# An antibody Fv against a molybdopterin synthase sulfur carrier subunit

The starting design is an antibody Fv modelled against the sulfur carrier subunit of molybdopterin synthase from Alteromonas. All structures and binding effects here are computed, not measured in a laboratory.

Target: MMKVKLFAQIREVTGTESLEMAVPDDATIEGVRQALMAKGPQWQQALSANVLCACNQTLCDGTMVVSEQDEVAFFPPVTGG

Starting design: VH: EVQLVESGGGLIQPGGSLRLSCAASGFTFSSYDMSWVRQAPGKGLEWVSVIASDGNTDYADSVKGRFTISRDNSKNTLYLQMSSLRAEDTAVYYCARVDGVRFDYWGQGTMVTVSS VL: DIQMTQSPFTLSASVGDRVTITCRASQSIFIFLNWYQQKPGKAPKLLIYAATTLQSGVPSRFSGSESGTDFTLTISSLQPEDFATYYCQQLDSIPWTFGQGTKVEIK

Predicted structure:
């Protein structure tokens, strides 16, 4: 199982700070994002746009390959409002 | 060639008002958050205020109620309206661009001196 | 407010030395930590963002690392142009506080 952490507005809109999930068939950050968005309308709202990601505490993009035991984070860009 | 140029600094008495400007060029100004950071002489950096691309603002507690950050996207200009100035507001004021996770470009700064 | 405790306050070093500067956050800030270099009379210059990501155009002798709430800036082999003051900044929550700075001086 891989671990996913959600920050700021993404955490608040989904009501979820962290979860464990299986590595999706598309084993990339983008695949993880799509799998999470499929959980429901609030997940789609929180993750559909304006989202940054990290893998194992390192900033990355959606093409990053993921595996079992990875920690993936999704968070919004830093903003003043 | 991102450029940020601050102006409007000077000598002002306590209780006075001053408006700082930051002229931006080399990027789509309206798409970025912008921030003011100050540095008292011989001291460290202190975050002052931010204005988001959508116009939302935030302030450090030390300036809240006295300073107003604003932007004019048609002029590519960031502003800081300072009022009720105190000696402790004496500093170099920098404007900086906020790019999602970083303050990637900074101006050269403008000096504000608040003294009797 | 999140306090950023930076150490040492002043560091004396020679060209070629490996230099390590630390910054401790008073609470978890995830990867939302930046490092800046500032030379006298100049604006700060971004070196590292997101704790470990090198800013474009910054020499590879600069690196960042993290462990919990401890963050480290390392200069692998100090160059003459690296004598400056270094600041960390957290961007986890408003106010976006800076460390107090570390001045790197010629030994």
């Amino acid at each position: 199982m891989m671990k996913v952490k959600l920050f700021a507005q993404i955490r608040e809109v989904t009501g979820t700070e962290s979860l464990e999930m299986a590595v999706p068939d598309d084993a990339t950050i983008e695949g993880v994002r799509q799998a999470l968005m499929a959980k429901g309308p609030q997940w789609q709202q929180a993750l559909s746009a304006n989202v940054l990601c990290a893998c194992n505490q390192t900033l990355c993009d959606g093409t990053m390959v993921v595996s079992e035991q990875d920690e993936v984070a999704f968070f919004p860009p830093v903003t003043g409002g | 060639e991102v450029q940020l140029v601050e102006s409007g600094g000077g000598l002002i008495q306590p209780g006075g008002s001053l408006r700082l400007s930051c002229a931006a060029s080399g990027f789509t100004f309206s798409s970025y958050d912008m921030s003011w950071v100050r540095q008292a002489p011989g001291k460290g950096l202190e975050w002052v205020s931010v204005i988001a691309s959508d116009g939302n603002t935030d302030y450090a507690d030390s300036v809240k109620g006295r300073f107003t950050i604003s932007r004019d996207n048609s002029k590519n200009t960031l502003y800081l309206q300072m009022s009720s100035l105190r000696a402790e507001d004496t500093a170099v004021y920098y404007c900086a661009r906020v790019d999602g996770v970083r303050f990637d470009y900074w101006g050269q700064g403008t000096m504000v001196t608040v003294s009797s | 407010d999140i306090q950023m405790t930076q150490s040492p306050f002043t560091l004396s070093a020679s060209v070629g030395d490996r230099v390590t500067i630390t910054c401790r956050a008073s609470q978890s800030i995830f990867i939302f930590l930046n490092w800046y270099q500032q030379k006298p009379g100049k604006a700060p210059k971004l070196l590292i963002y997101a704790a470990t990501t090198l800013q474009s155009g910054v020499p590879s002798r600069f690196s960042g690392s993290e462990s919990g709430t401890d963050f480290t800036l390392t200069i692998s082999s100090l160059q003459p142009e690296d004598f400056a003051t270094y600041y960390c900044q957290q961007l986890d929550s408003i106010p976006w506080t800076f460390g107090q700075g570390t001045k790197v001086e010629i030994k």

Numbering is sequential along each chain, without an antibody scheme. Binder residues are marked HC (heavy chain) or LC (light chain); unmarked residues belong to the target.

The Fv covers a strand surface and the target's C-terminal tail. LC Phe30, LC Ile31 and LC Phe32 gather around Phe75, LC Ala50 meets Leu59, and LC Glu66 hydrogen-bonds to Gln57. Along the tail, LC Leu91 and LC Trp96 lie against Val78, HC Gly100 pairs with its backbone, and HC Asp33 hydrogen-bonds to Thr79 and Gly80.

## 1. HC T57S/LC T53V

Set against the starting design, this variant has far inferior predicted binding. HC Thr57 only grazes Gly80, as LC Thr53 does Leu59. The replacements remove a methyl and a hydroxyl respectively, and no reliable pose emerges. Such light contacts do not explain the drop.

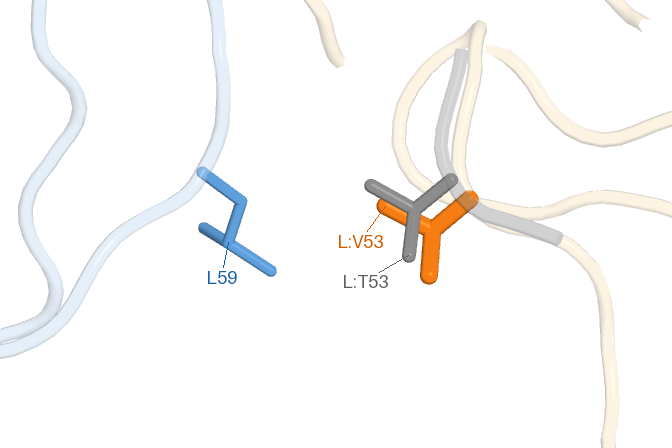
LC T53V beside Leu59, with the old side chain gray, the new one orange and target residues blue. These views use one predicted model apiece and draw its polar contacts as dashes; the discussion ignores those that don't recur across predictions.

## 2. LC L91M

The short version for LC L91M: likely worse binding. Methionine still rests on Val78 from CDR-L3, but HC Asp33 stops packing against Thr79. Branched leucine may support the tail better than flexible methionine.

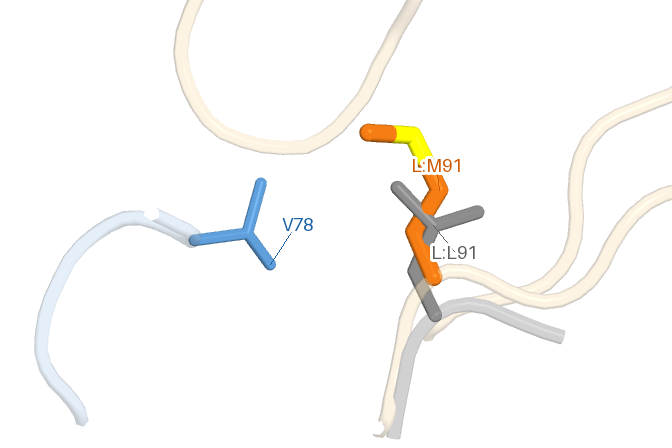
LC L91M beside Val78.

## 3. LC Y49F/T52F

Once LC Y49F/T52F is made, the predicted interaction is undermined. Two glancing contacts become firmer: framework LC Phe49 meets Leu59, and LC Phe52 in CDR-L2 meets Gln57. HC Val101 also reaches Phe75 and Val78. However, Gln57 loses LC Phe30 and its hydrogen bond to LC Glu66, and HC Val50 leaves Gly80. The new ring at Gln57 may displace better partners.

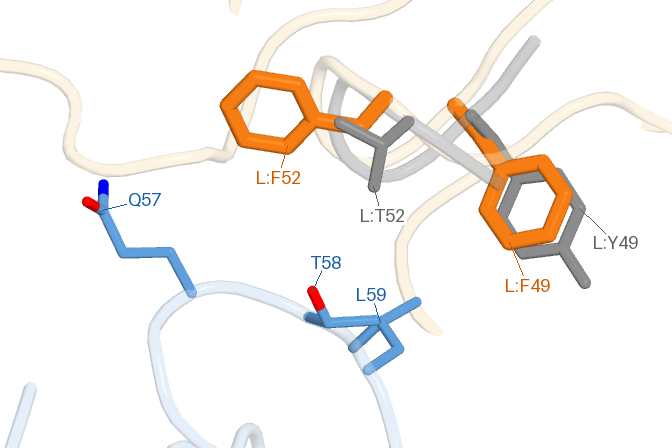
LC Y49F/T52F with Gln57, Thr58 and Leu59.

## 4. LC I31V

With LC I31V, the binder is expected to grip the target much worse. LC Ile31 in CDR-L1 spans Gln57 and Phe75. Valine is just one carbon shorter, yet yields no dependable pose, suggesting that isoleucine's reach matters.

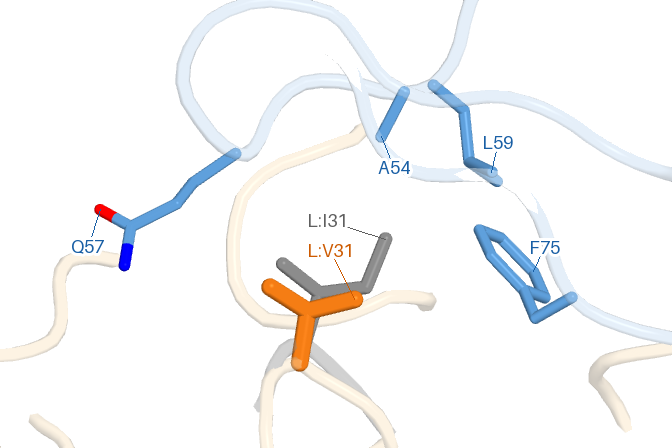
LC I31V among Ala54, Gln57, Leu59 and Phe75.

## 5. LC Y49E

Here is the call for LC Y49E: predicted binding is up. Glutamate settles against Leu59, which tyrosine only brushes, and HC Val101 gains Phe75 and Val78. Design 3 makes these gains too, but here they come without its losses. No salt bridge appears, so the benefit may lie in fit. This becomes the best design so far.

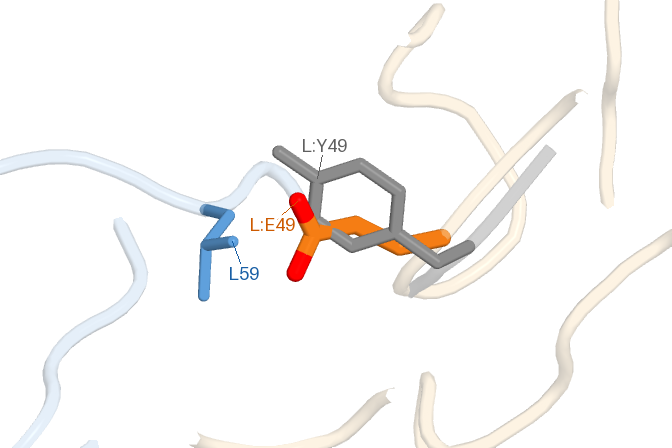
LC Y49E beside Leu59.

## 6. HC D33S/LC F30Y

Computationally, HC D33S/LC F30Y compares favorably with the best design so far. In CDR-H1, serine keeps aspartate's hydrogen bond and packing with Thr79, without the charge. LC Tyr30 retains Phe7, Gln57 and Ala73, gives up Phe75, and adds a hydrogen bond to Glu71, as its hydroxyl allows. LC Phe32 gains Phe7, while the bond from LC Glu66 to Gln57 goes. Either replacement could drive the gain, and both carry forward.

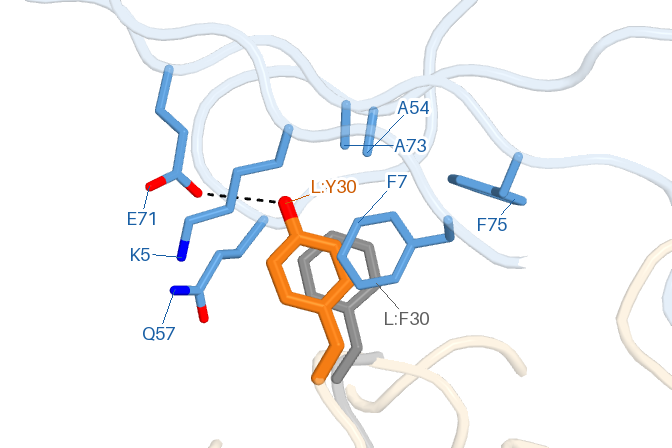
LC F30Y with Phe7, Gln57, Glu71, Ala73 and Phe75.

## 7. LC Y30W/L91N

Against the best design so far, LC Y30W/L91N shows far inferior modelled binding. Tryptophan reaches Phe75 but forfeits the Glu71 bond, and LC Ile31 loses Phe75. LC Asn91 keeps contact with Val78, though a polar amide is a poor match for that nonpolar side chain. Either cost may outweigh the restored bond from LC Glu66 to Gln57.

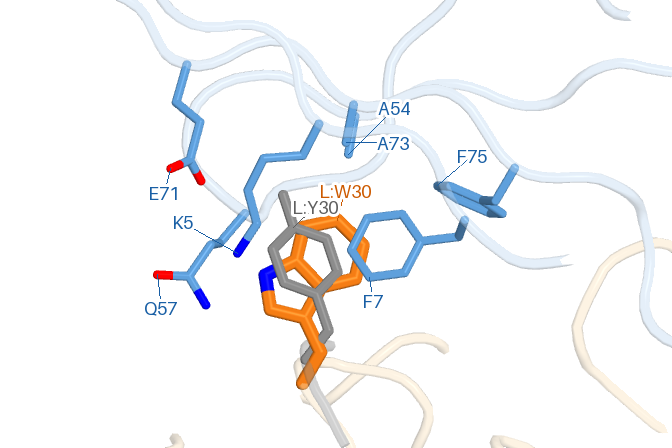
LC Y30W with Phe7, Gln57, Glu71, Ala73 and Phe75.

## 8. HC A52G/N56L

For HC A52G/N56L, the short version is likely better binding. In CDR-H2, HC Asn56 by now has no steady contact, whereas leucine lies against the terminal Gly81. HC Gly52 skims Thr79 and Gly80, where alanine skims only Thr79. HC Val101 loses Val78. Extra room and a nonpolar surface may together suit the tail, and both replacements are kept.

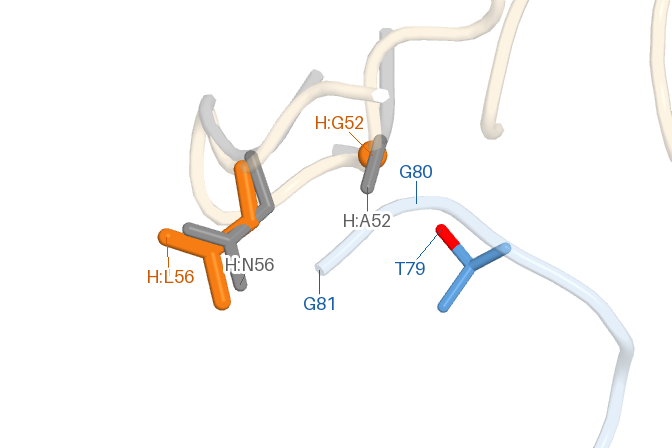
HC A52G/N56L along Thr79, Gly80 and Gly81.

## 9. LC F32L

After LC F32L, the predicted interaction is severely undermined. The CDR-L1 ring touches both Phe7 and Phe75; leucine reaches only Phe75. LC Tyr30 also loses its Glu71 bond and LC Ile31 loses Phe75, despite new heavy-chain contacts with Val78. The ring probably helps position its neighbors.

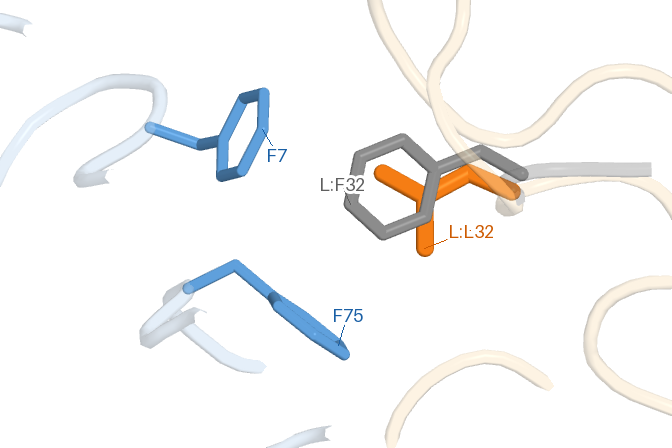
LC F32L with Phe7 and Phe75.

## 10. HC G100S/LC T53R

With HC G100S/LC T53R, the modelled grip is much worse. In CDR-H3, serine preserves the backbone bond to Val78. LC Arg53 lies against Leu59 and hydrogen-bonds to its backbone. At the tail, however, HC Ser33 loses its Thr79 bond, HC Val50 shifts from Thr79 to Gly80, and HC Leu56 leaves Gly81. That rearrangement may cost more than Leu59 offers.

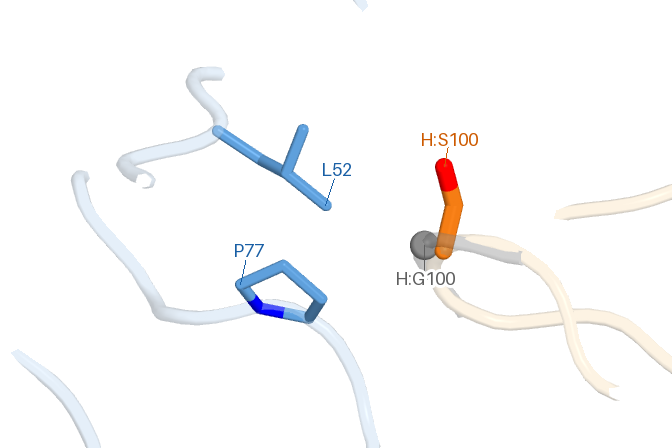
HC G100S near Leu52 and Pro77.

## 11. LC I31R

The call for LC I31R is that predicted binding is sharply down. A long, charged side chain replaces the isoleucine against Gln57 and Phase75's ring, and no trustworthy pose results. Together with design 4, this suggests a site selective for nonpolar shape.

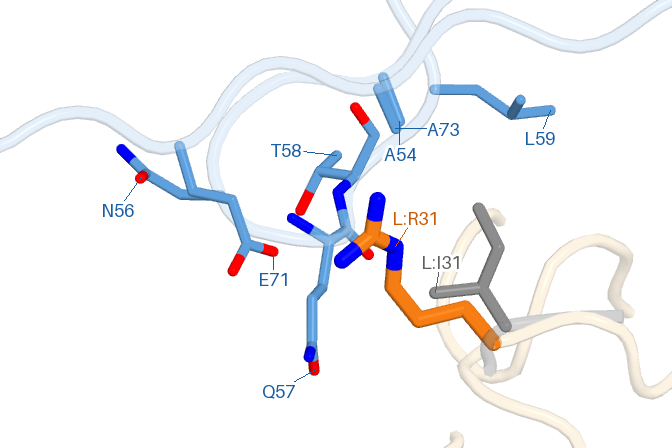
LC I31R laid onto the earlier design's pose, near Ala54, Gln57, Leu59 and Glu71.

## 12. HC S53M/LC T53I

Computationally, HC S53M/LC T53I compares very unfavorably with the best design so far. HC position 53 has no steady target contact with either side chain, while LC Ile53 meets Leu59 more fully than threonine does. The contacts leave the decline unexplained.

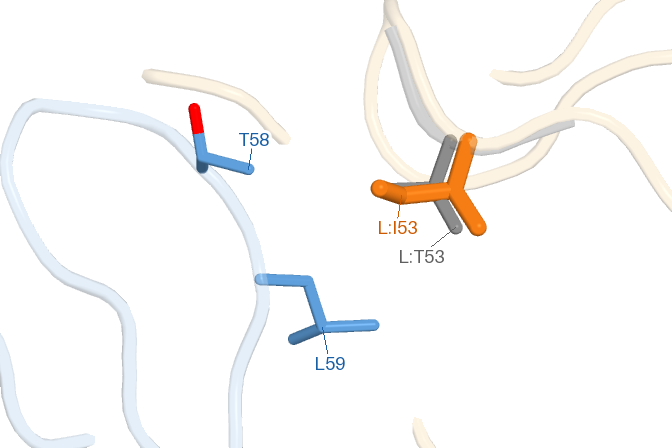
LC T53I beside Thr58 and Leu59.

## 13. HC L56S/LC T53R

Predicted binding for HC L56S/LC T53R is far inferior to that of the best design so far. Serine trades leucine's Gly81 contact for a hydrogen bond to the Gly80 backbone, and arginine again engages Leu59. As in design 10, HC Ser33 and HC Val50 lose their Thr79 interactions. This repetition casts suspicion on the shared arginine, though it is never tested alone.

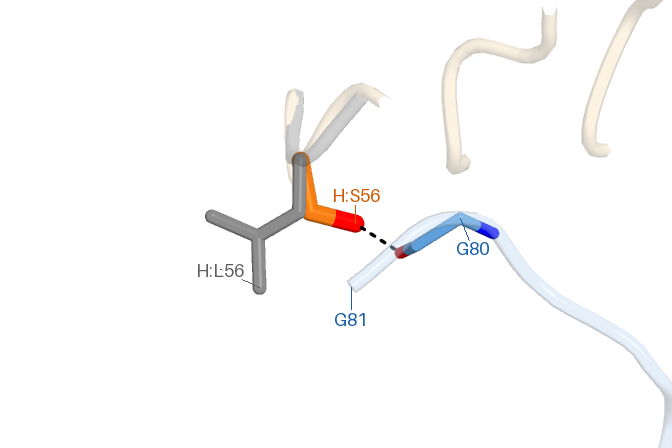
HC L56S beside Gly80 and Gly81.

## 14. HC V101I

In short, HC V101I likely brings no change in binding. The longer CDR-H3 side chain keeps Phe75 and adds Val78, apparently tolerated but without clear benefit. Valine stays.

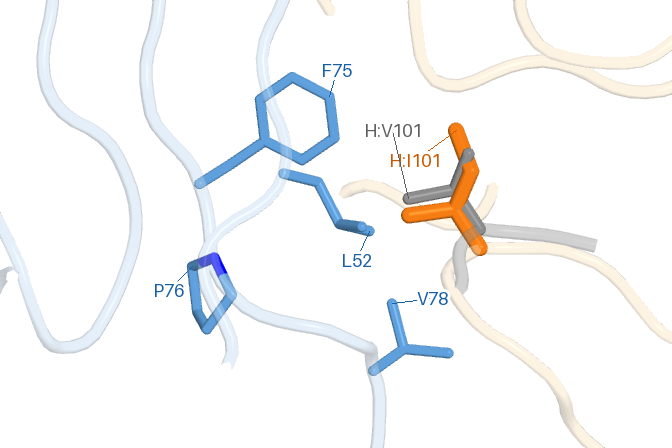
HC V101I among Leu52, Phe75, Pro76 and Val78.

## 15. HC V98Y

Once HC V98Y is made, the computed interaction is greatly weakened. Tyrosine presses on Val78, which the CDR-H3 valine only grazes, and HC Val101 gains Leu52. But HC Ser33 loses its Thr79 bond, HC Val50 leaves Thr79, and HC Asp58 loses a hydrogen bond to the Gly81 backbone. The bulky ring plausibly pushes the tail out of position.

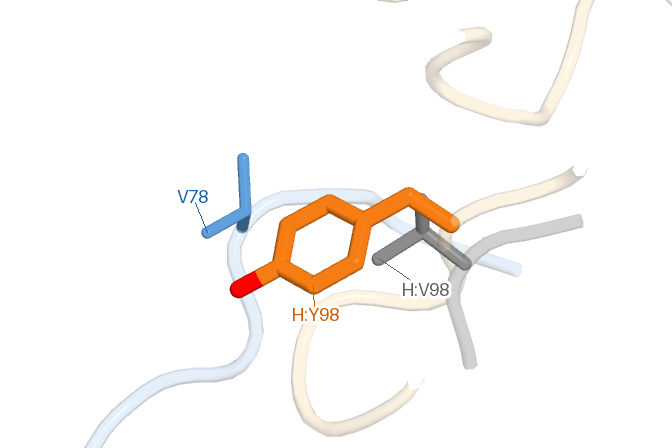
HC V98Y beside Val78.

## 16. HC V50P

With HC V50P, the binder is predicted to grip worse. Proline contacts Gly80 instead of Thr79, and the bonds from HC Ser33 to Thr79 and HC Asp58 to Gly81 both disappear. Its rigid ring may reshape the CDR-H2 surface that supports the tail.

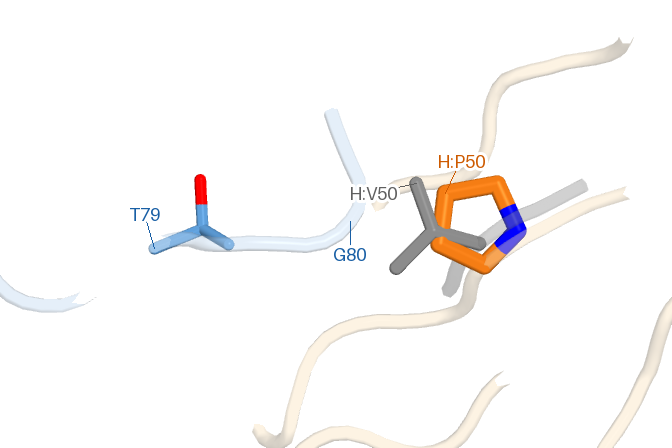
HC V50P beside Thr79 and Gly80.

## The final design and what the target favors

Design 8 is the best overall, carrying HC D33S/A52G/N56L and LC F30Y/Y49E. Its predicted binding is far better than the starting design's, and its interface is modelled with confidence.

Final design: VH: EVQLVESGGGLIQPGGSLRLSCAASGFTFSSYSMSWVRQAPGKGLEWVSVIGSDGLTDYADSVKGRFTISRDNSKNTLYLQMSSLRAEDTAVYYCARVDGVRFDYWGQGTMVTVSS VL: DIQMTQSPFTLSASVGDRVTITCRASQSIYIFLNWYQQKPGKAPKLLIEAATTLQSGVPSRFSGSESGTDFTLTISSLQPEDFATYYCQQLDSIPWTFGQGTKVEIK

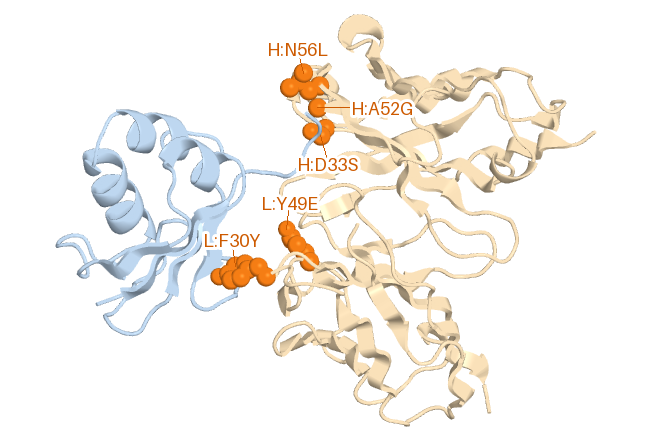
The final complex, with the target pale blue, the binder pale orange and side chains that differ from the start as orange spheres.

On the strand surface, the predictions favor an aromatic and nonpolar CDR-L1: LC Tyr30 reaching Glu71, LC Ile31 against Gln57 and Phe75, and LC Phe32 spanning Phe7 and Phe75. LC Glu49 and LC Ala50 flank Leu59, while valine or isoleucine at HC 101 suits Phe75.

For the tail, they favor nonpolar LC Leu91 and LC Trp96 at Val78, with HC Gly100 bonding to its backbone. Small HC Ser33 and HC Val50 hold Thr79, and HC Leu56 and HC Asp58 meet Gly81, with HC Gly52 alongside.

The predictions discourage shortening or charging LC 31, removing the LC 32 ring, and placing methionine at LC 91, tyrosine at HC 98 or proline at HC 50. Every design replacing LC Thr53 fares far worse, though always with a second replacement. Added contacts repeatedly fail to pay off when the hydrogen bond to Thr79 is lost.